Side-chain requirements of a minibinder against CcdB

A binder for this site must cover exposed hydrophobic side chains while accommodating the charges and backbone groups among them, spread over strand, loop and helix. The target is the toxin CcdB from Sphingobium, and the binder is a helical protein of 84 residues. All structures and binding outcomes described here are computed, and none has been measured.

Target sequence: MARFGVYRLPDDSLVLDCQSDYVDHLGTRLVVPLLHPGTMPAALPALHPCFDIDGERLMMATHLAGAVHSRLLKNPVTMLHHHHAIMRAIDTLLTGF

Starting binder: SKDYDVGTMSKVMAVFLAEGGARAVIKNSKTPEDIRRGTRNVVEAVVKKNKFPISEKSVDAVVEMLVDLKLNTETVKKHLARMS

This is the structural model for those sequences.
């Protein structure tokens, strides 16, 4: 598992690992689902960035952040390099800015 | 060791965030240790208020994950730097 890895879970959903590599011993990771973009109003435009992942445009659903078992994050589909956009979304979630 | 209750952990995090817990902790903190202590206190209050059936091990993990996220945000880094 690695921070900013994209993983396919057993239920076929895609998640983005947002946990620091310093906290890699817990047996759980904090992940954010990657969903198809909807028509949701952009009240906090930095909260839900979109990325092109394997030819699909997917949205980081930051408000749905949750925990998964670390053992589910073994073979990433890809790694995202949009570090500033991802960290901005998390900052917005935590601070409201 | 036992498996974590990731479903309940996710519910605890959702309630913590929806009630403004992260912002409240940041506002009242001067040091990284204040962030850790404040985060734990608010998480424990959420668990108690909502009677979430969650192990201490899973509570510890929720606190560690939330603390790690806060200490890595630019807004929190700037806030703590001003307090030093």
């Amino acid at each position: 598992m690695a921070r900013f890895g994209v993983y396919r879970l057993p239920d076929d959903s895609l998640v983005l690992d947002c946990q620091s590599d310093y906290v890699d011993h817990l047996g759980t990771r904090l992940v954010v689902p990657l969903l198809h973009p909807g028509t949701m109003p952009a009240a906090l435009p930095a909260l839900h960035p979109c990325f092109d992942i394997d030819g699909e445009r997917l949205m980081m659903a930051t408000h749905l952040a949750g925990a998964v078992h670390s053992r589910l994050l073994k073979n990433p589909v890809t790694m995202l390099h949009h570090h500033h956009a991802i960290m901005r979304a998390i900052d917005t979630l935590l601070t409201g800015f | 060791s036992k498996d974590y209750d990731v479903g309940t952990m996710s519910k605890v995090m959702a309630v913590f965030l929806a009630e403004g817990g992260a912002r409240a902790v940041i506002k009242n903190s001067k040091t990284p240790e204040d962030i850790r202590r404040g985060t734990r206190n608010v998480v424990e209050a959420v668990v108690k208020k909502n009677k979430f059936p969650i192990s201490e091990k899973s509570v510890d993990a929720v606190v560690e994950m939330l603390v790690d996220l806060k200490l890595n945000t630019e807004t929190v880094k700037k806030h703590l730097a001003r307090m030093s």

Each step mutates the current lead, initially the starting binder, and is compared with it. Mutated positions always belong to the binder.

1. Asp3→Glu, Tyr4→Pro and Leu17→Phe together give a much higher predicted affinity, and the variant becomes the current lead. Leu17 in helix 1 reaches only target Leu93, whereas Phe17 also meets Ala65 and Leu94, plausibly covering more hydrophobic surface. In the N-terminal loop, Glu3 preserves the salt bridge to target Arg71, and Pro4 keeps target Thr28 but releases Gly27. The individual contributions cannot be separated.

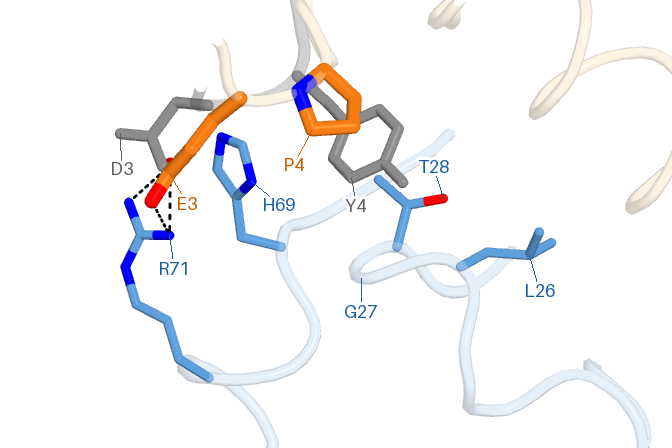
Tyr4→Pro and Asp3→Glu near target Thr28, His69 and Arg71, with old side chains gray, new ones orange and target residues blue. In every panel, a dashed line is a polar contact in that particular model; a bond that most other predictions lack is treated as absent in the text.

2. With Lys70→Met and Glu74→Asp, predicted affinity is higher, and both mutations are carried forward. Lys70 in helix 4 hardly reaches target Leu94, while methionine rests against it, so removing a charge beside this leucine may help. Asp74 in helix 5 loses the backbone hydrogen bond to target Asp91, and binder Phe17 leaves target Ala65.

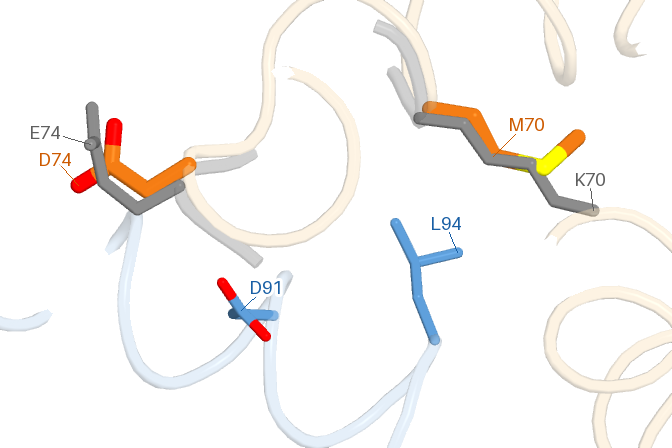
Lys70→Met and Glu74→Asp beside target Asp91 and Leu94.

3. Met13→Glu and Ile26→Val leave predicted affinity essentially unchanged, and the current lead stands. Met13 lies against target Leu30 and Gly66, which glutamate only grazes. Val26 gives up a marginal contact with target Thr95. Neither interaction appears essential.

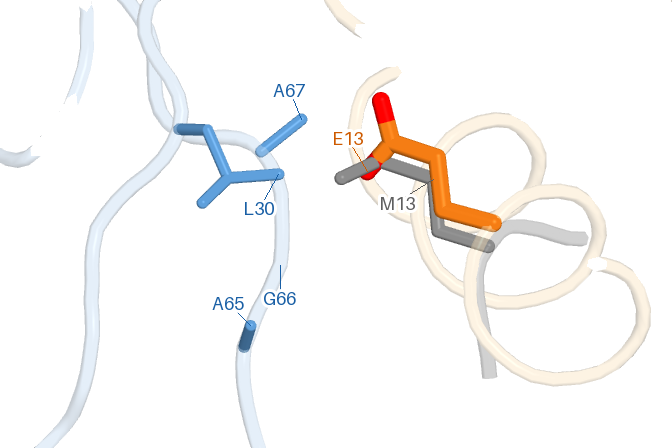
Met13→Glu near target Leu30, Gly66 and Ala67.

4. Gly7→Glu with Thr73→Ala raises predicted affinity, making this the current lead. Position 7 has no stable target contact before or after, although glutamate generally suits a helix better than glycine. Ala73, in a loop, largely relinquishes threonine's contact with target Leu94. Meanwhile, binder Arg23 forms a hydrogen bond between its backbone and that of Leu94, and binder Asp74 bonds through its backbone to target Asp91. The benefit may therefore be indirect.

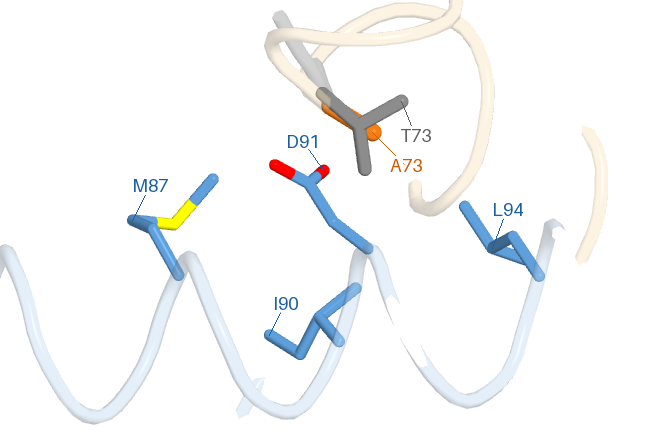
Thr73→Ala among target Met87, Ile90, Asp91 and Leu94.

5. After Met65→Asp and Leu69→Ile, predicted affinity is far lower, and the pair is discarded. No reliable bound arrangement emerges, so the new contacts are unknown. In the current lead these helix 4 residues cover much of the site: Met65 meets target Gln19, Thr28, Arg29, Leu30 and Ala67, and Leu69 meets target Leu30 and Ile90. Burying a short carboxylate could be costly, as could isoleucine's branching close to the backbone.

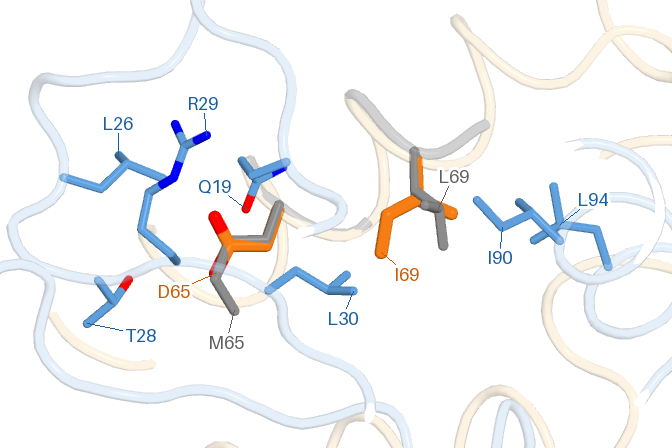
Met65→Asp and Leu69→Ile, superimposed on the earlier design's pose, near target Gln19, Leu30 and Ile90.

6. Glu3→Lys and Met70→Thr make little difference to predicted affinity and are not retained. Lys3 replaces the salt bridge with a like charge near target Arg71, and Thr70 scarcely reaches target Leu94. Both former contacts seem dispensable, though binder Ile26 now touches Leu94 and may compensate.

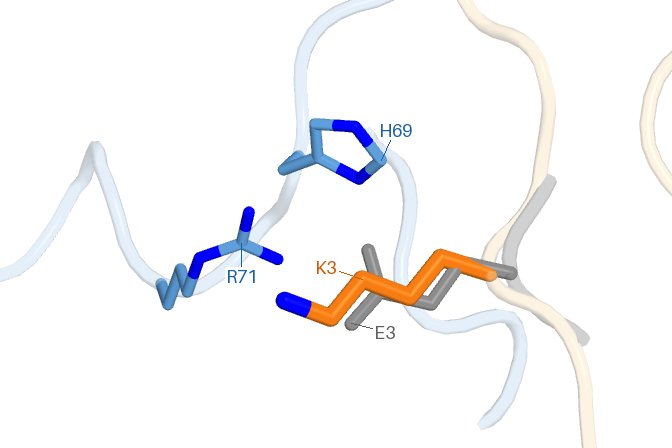
Glu3→Lys beside target His69 and Arg71.

7. Phe17→Ser with Glu64→Asp lowers predicted affinity sharply, so the current lead remains. Serine is small and polar, and nearly loses the contact that phenylalanine makes with target Leu93. The shorter Asp64 likewise withdraws from target Leu26, and the backbone bonds from binder Arg23 to target Leu94 and binder Met65 to target Gln19 disappear. Uncovering the leucines is a likely cause, but either mutation could be responsible.

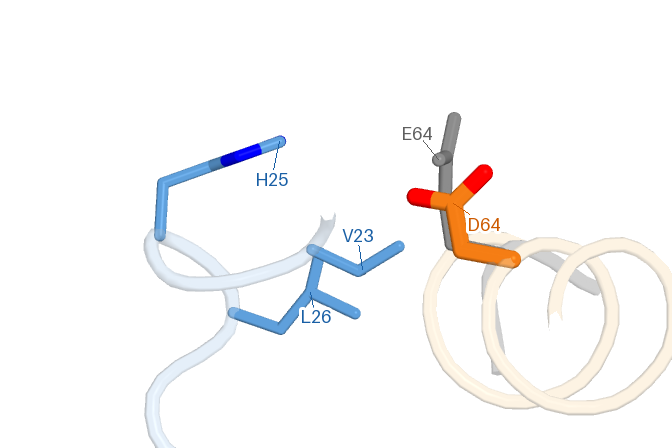
Glu64→Asp near target Val23, His25 and Leu26.

8. For Met9→Leu and Glu64→His, predicted affinity is about the same, and neither is kept. Leu9 holds target Ala67 but loses Thr28. His64 stays against target Leu26 and adds a hydrogen bond to Asp21, while binder Met65 and Asp68 lose their bonds to target Gln19. Gains and losses may cancel.

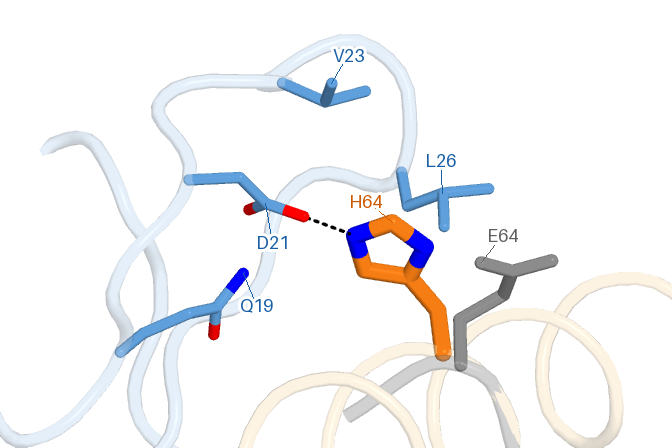
Glu64→His among target Gln19, Asp21, Val23 and Leu26.

9. Met13→Ile and Met65→Leu produce no appreciable shift in predicted affinity, leaving the current lead in place. Ile13 retains target Gly66 but not Leu30. Leu65 loses target Ala67 yet preserves methionine's other contacts, including the backbone bond to Gln19, so another sizeable nonpolar residue apparently fits here.

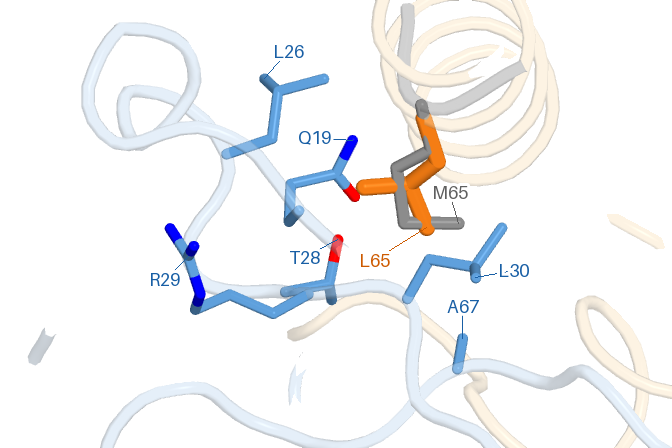
Met65→Leu against target Gln19, Thr28, Arg29 and Leu30.

10. Pro4→Glu and Asp74→Asn are neutral for predicted affinity and are set aside. Glu4 abandons proline's contact with target Thr28. Asn74 removes a negative charge close to target Asp91 and keeps the backbone bond to it. Unless these effects offset each other, neither the contact nor the repulsion counts for much.

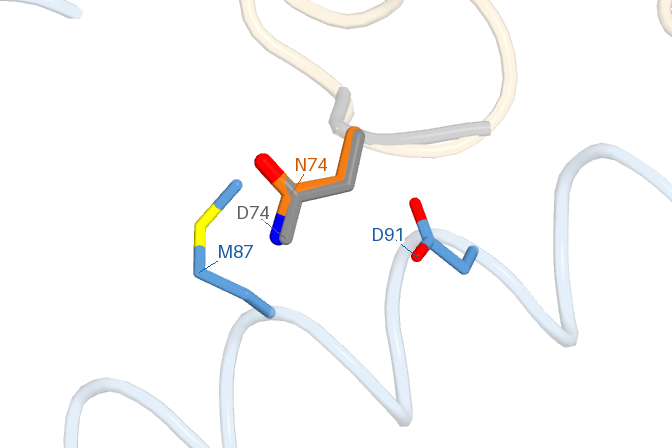
Asp74→Asn near target Met87 and Asp91.

11. With Glu3→Tyr and Arg23→Met, predicted affinity again holds level, and the current lead is kept. Tyrosine exchanges the salt bridge to target Arg71 for contacts with Leu26, Gly27 and Thr28, which binder Pro4 no longer touches. Met23 in helix 2 reproduces arginine's contact with target Thr95 and its backbone bond to Leu94, neither of which requires a charge.

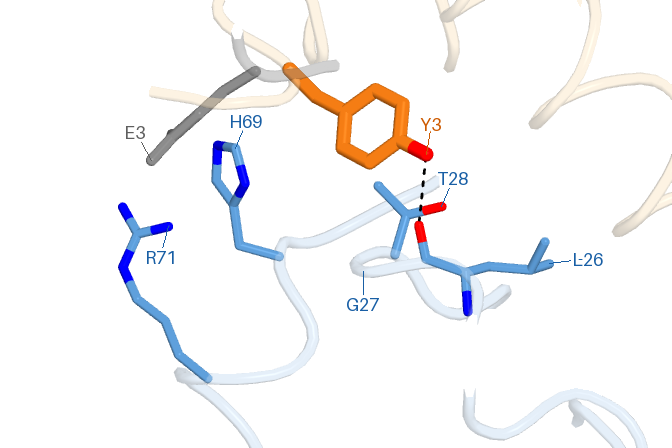
Glu3→Tyr among target Leu26, Gly27, Thr28, His69 and Arg71.

12. Phe17→Val and Met65→Leu result in lower predicted affinity and are rejected. Valine still touches target Leu93, but the backbone bonds from binder positions 23, 65 and 74 are lost, and Leu65 no longer reaches target Thr28 or Ala67. Since Leu65 is tolerated in step 9, the smaller residue at position 17 is the likelier cause.

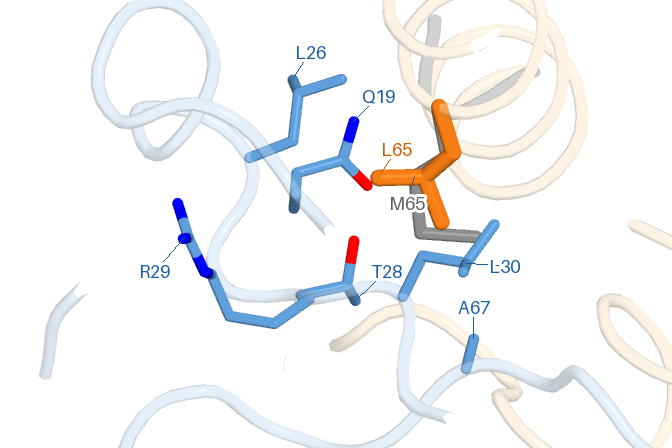
Met65→Leu near target Gln19, Arg29 and Leu30.

13. Predicted affinity falls with Glu3→Asp and Phe17→Val, and the current lead stays. Asp3 trades the salt bridge for a hydrogen bond to target His69, although steps 6 and 11 suggest that the bridge is expendable. Val17 keeps target Leu93, yet the backbone bonds to target Leu94 and Asp91 vanish again. Phenylalanine's bulk may help to seat the binder against this target helix.

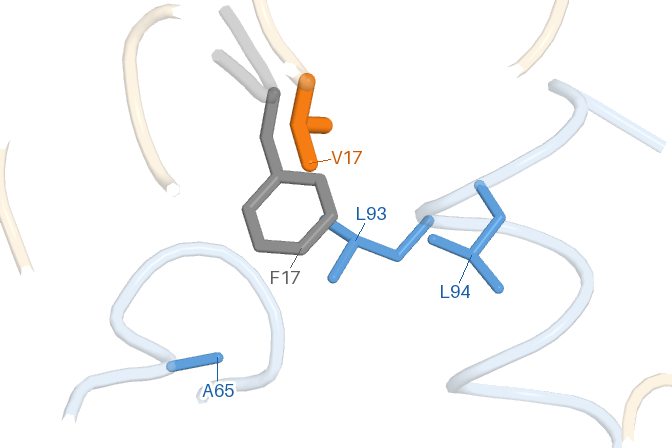
Phe17→Val near target Ala65, Leu93 and Leu94.

14. Arg23→Ser and Asp74→Glu yield a comparable predicted affinity and are not adopted. Serine loses the contact with target Thr95, but both positions keep their backbone bonds, to target Leu94 and Asp91 respectively. Such bonds need no particular side chain, which may explain the tolerance.

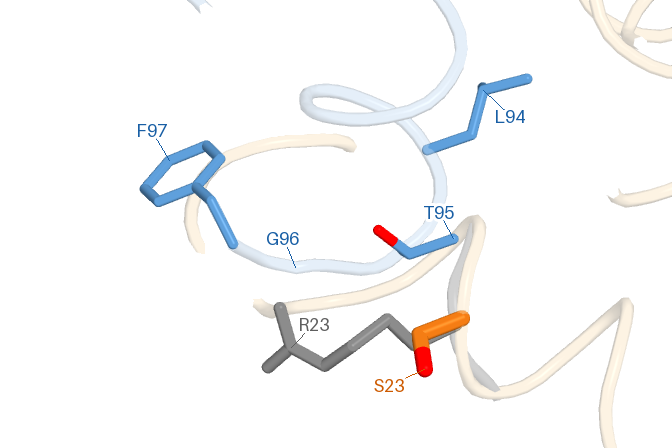
Arg23→Ser beside target Leu94, Thr95, Gly96 and Phe97.

15. Under Met65→Gln and Val76→Ile, predicted affinity barely moves, so the current lead persists. Glutamine loses target Leu30 and Ala67, but reaches Leu26 and hydrogen-bonds to Thr28. The larger Ile76 settles against target Leu94, while binder Arg23 loses its bond to that residue. Position 65 thus seems to accept polarity in a long, uncharged side chain.

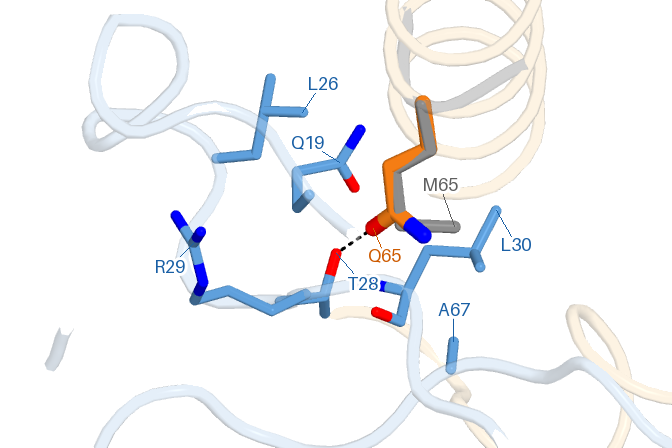
Met65→Gln among target Gln19, Leu26, Thr28 and Arg29.

16. Ser10→Lys and Thr75→Val leave predicted affinity much as it is, and neither is taken forward. Lys10 forfeits serine's hydrogen bond to the backbone of target Ala67. Valine, shaped like threonine, keeps the contacts with target Asp91 and Thr95 and adds a backbone bond to Asp91. Neither hydroxyl appears indispensable.

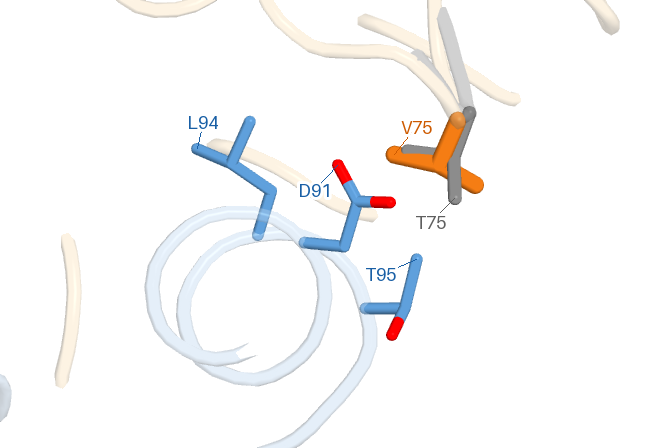
Thr75→Val beside target Asp91, Leu94 and Thr95.

The best design overall is that of step 4, carrying Asp3→Glu, Tyr4→Pro, Gly7→Glu, Leu17→Phe, Lys70→Met, Thr73→Ala and Glu74→Asp. Its predicted affinity is far higher than that of the starting binder, and its interface is modelled with confidence.

Final binder: SKEPDVETMSKVMAVFFAEGGARAVIKNSKTPEDIRRGTRNVVEAVVKKNKFPISEKSVDAVVEMLVDLMLNADTVKKHLARMS

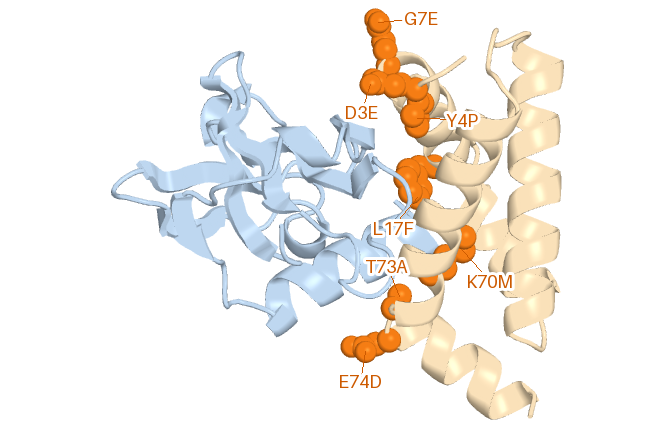
The final complex, with the target pale blue, the binder pale orange and side chains that differ from the start as orange spheres.

The predictions favor an interface carried by binder helices 1 and 4. The most consistent preference is for a bulky hydrophobic residue, here phenylalanine, at position 17 against target Leu93. Position 65 suits a sizeable uncharged side chain (methionine, leucine or glutamine) near target Gln19, Thr28 and Arg29, with binder Leu69 alongside covering target Leu30 and Ile90. Binder Val6 on target Ala67 to His69, and binder Asp68 bonded to target Gln19 and Ser20, also contribute contacts, but their side-chain preferences remain untested.

Around target Asp91 and Leu94, the predictions favor an uncharged residue at binder position 70, alanine at 73 when paired with Glu7, and a backbone placed to form hydrogen bonds. Binder positions 3, 4, 13, 23 and 74 accept varied chemistry. The changes to avoid, each judged from paired mutations, are a small residue at 17, Asp65 together with Ile69, and possibly a side chain at 64 too short to reach target Leu26.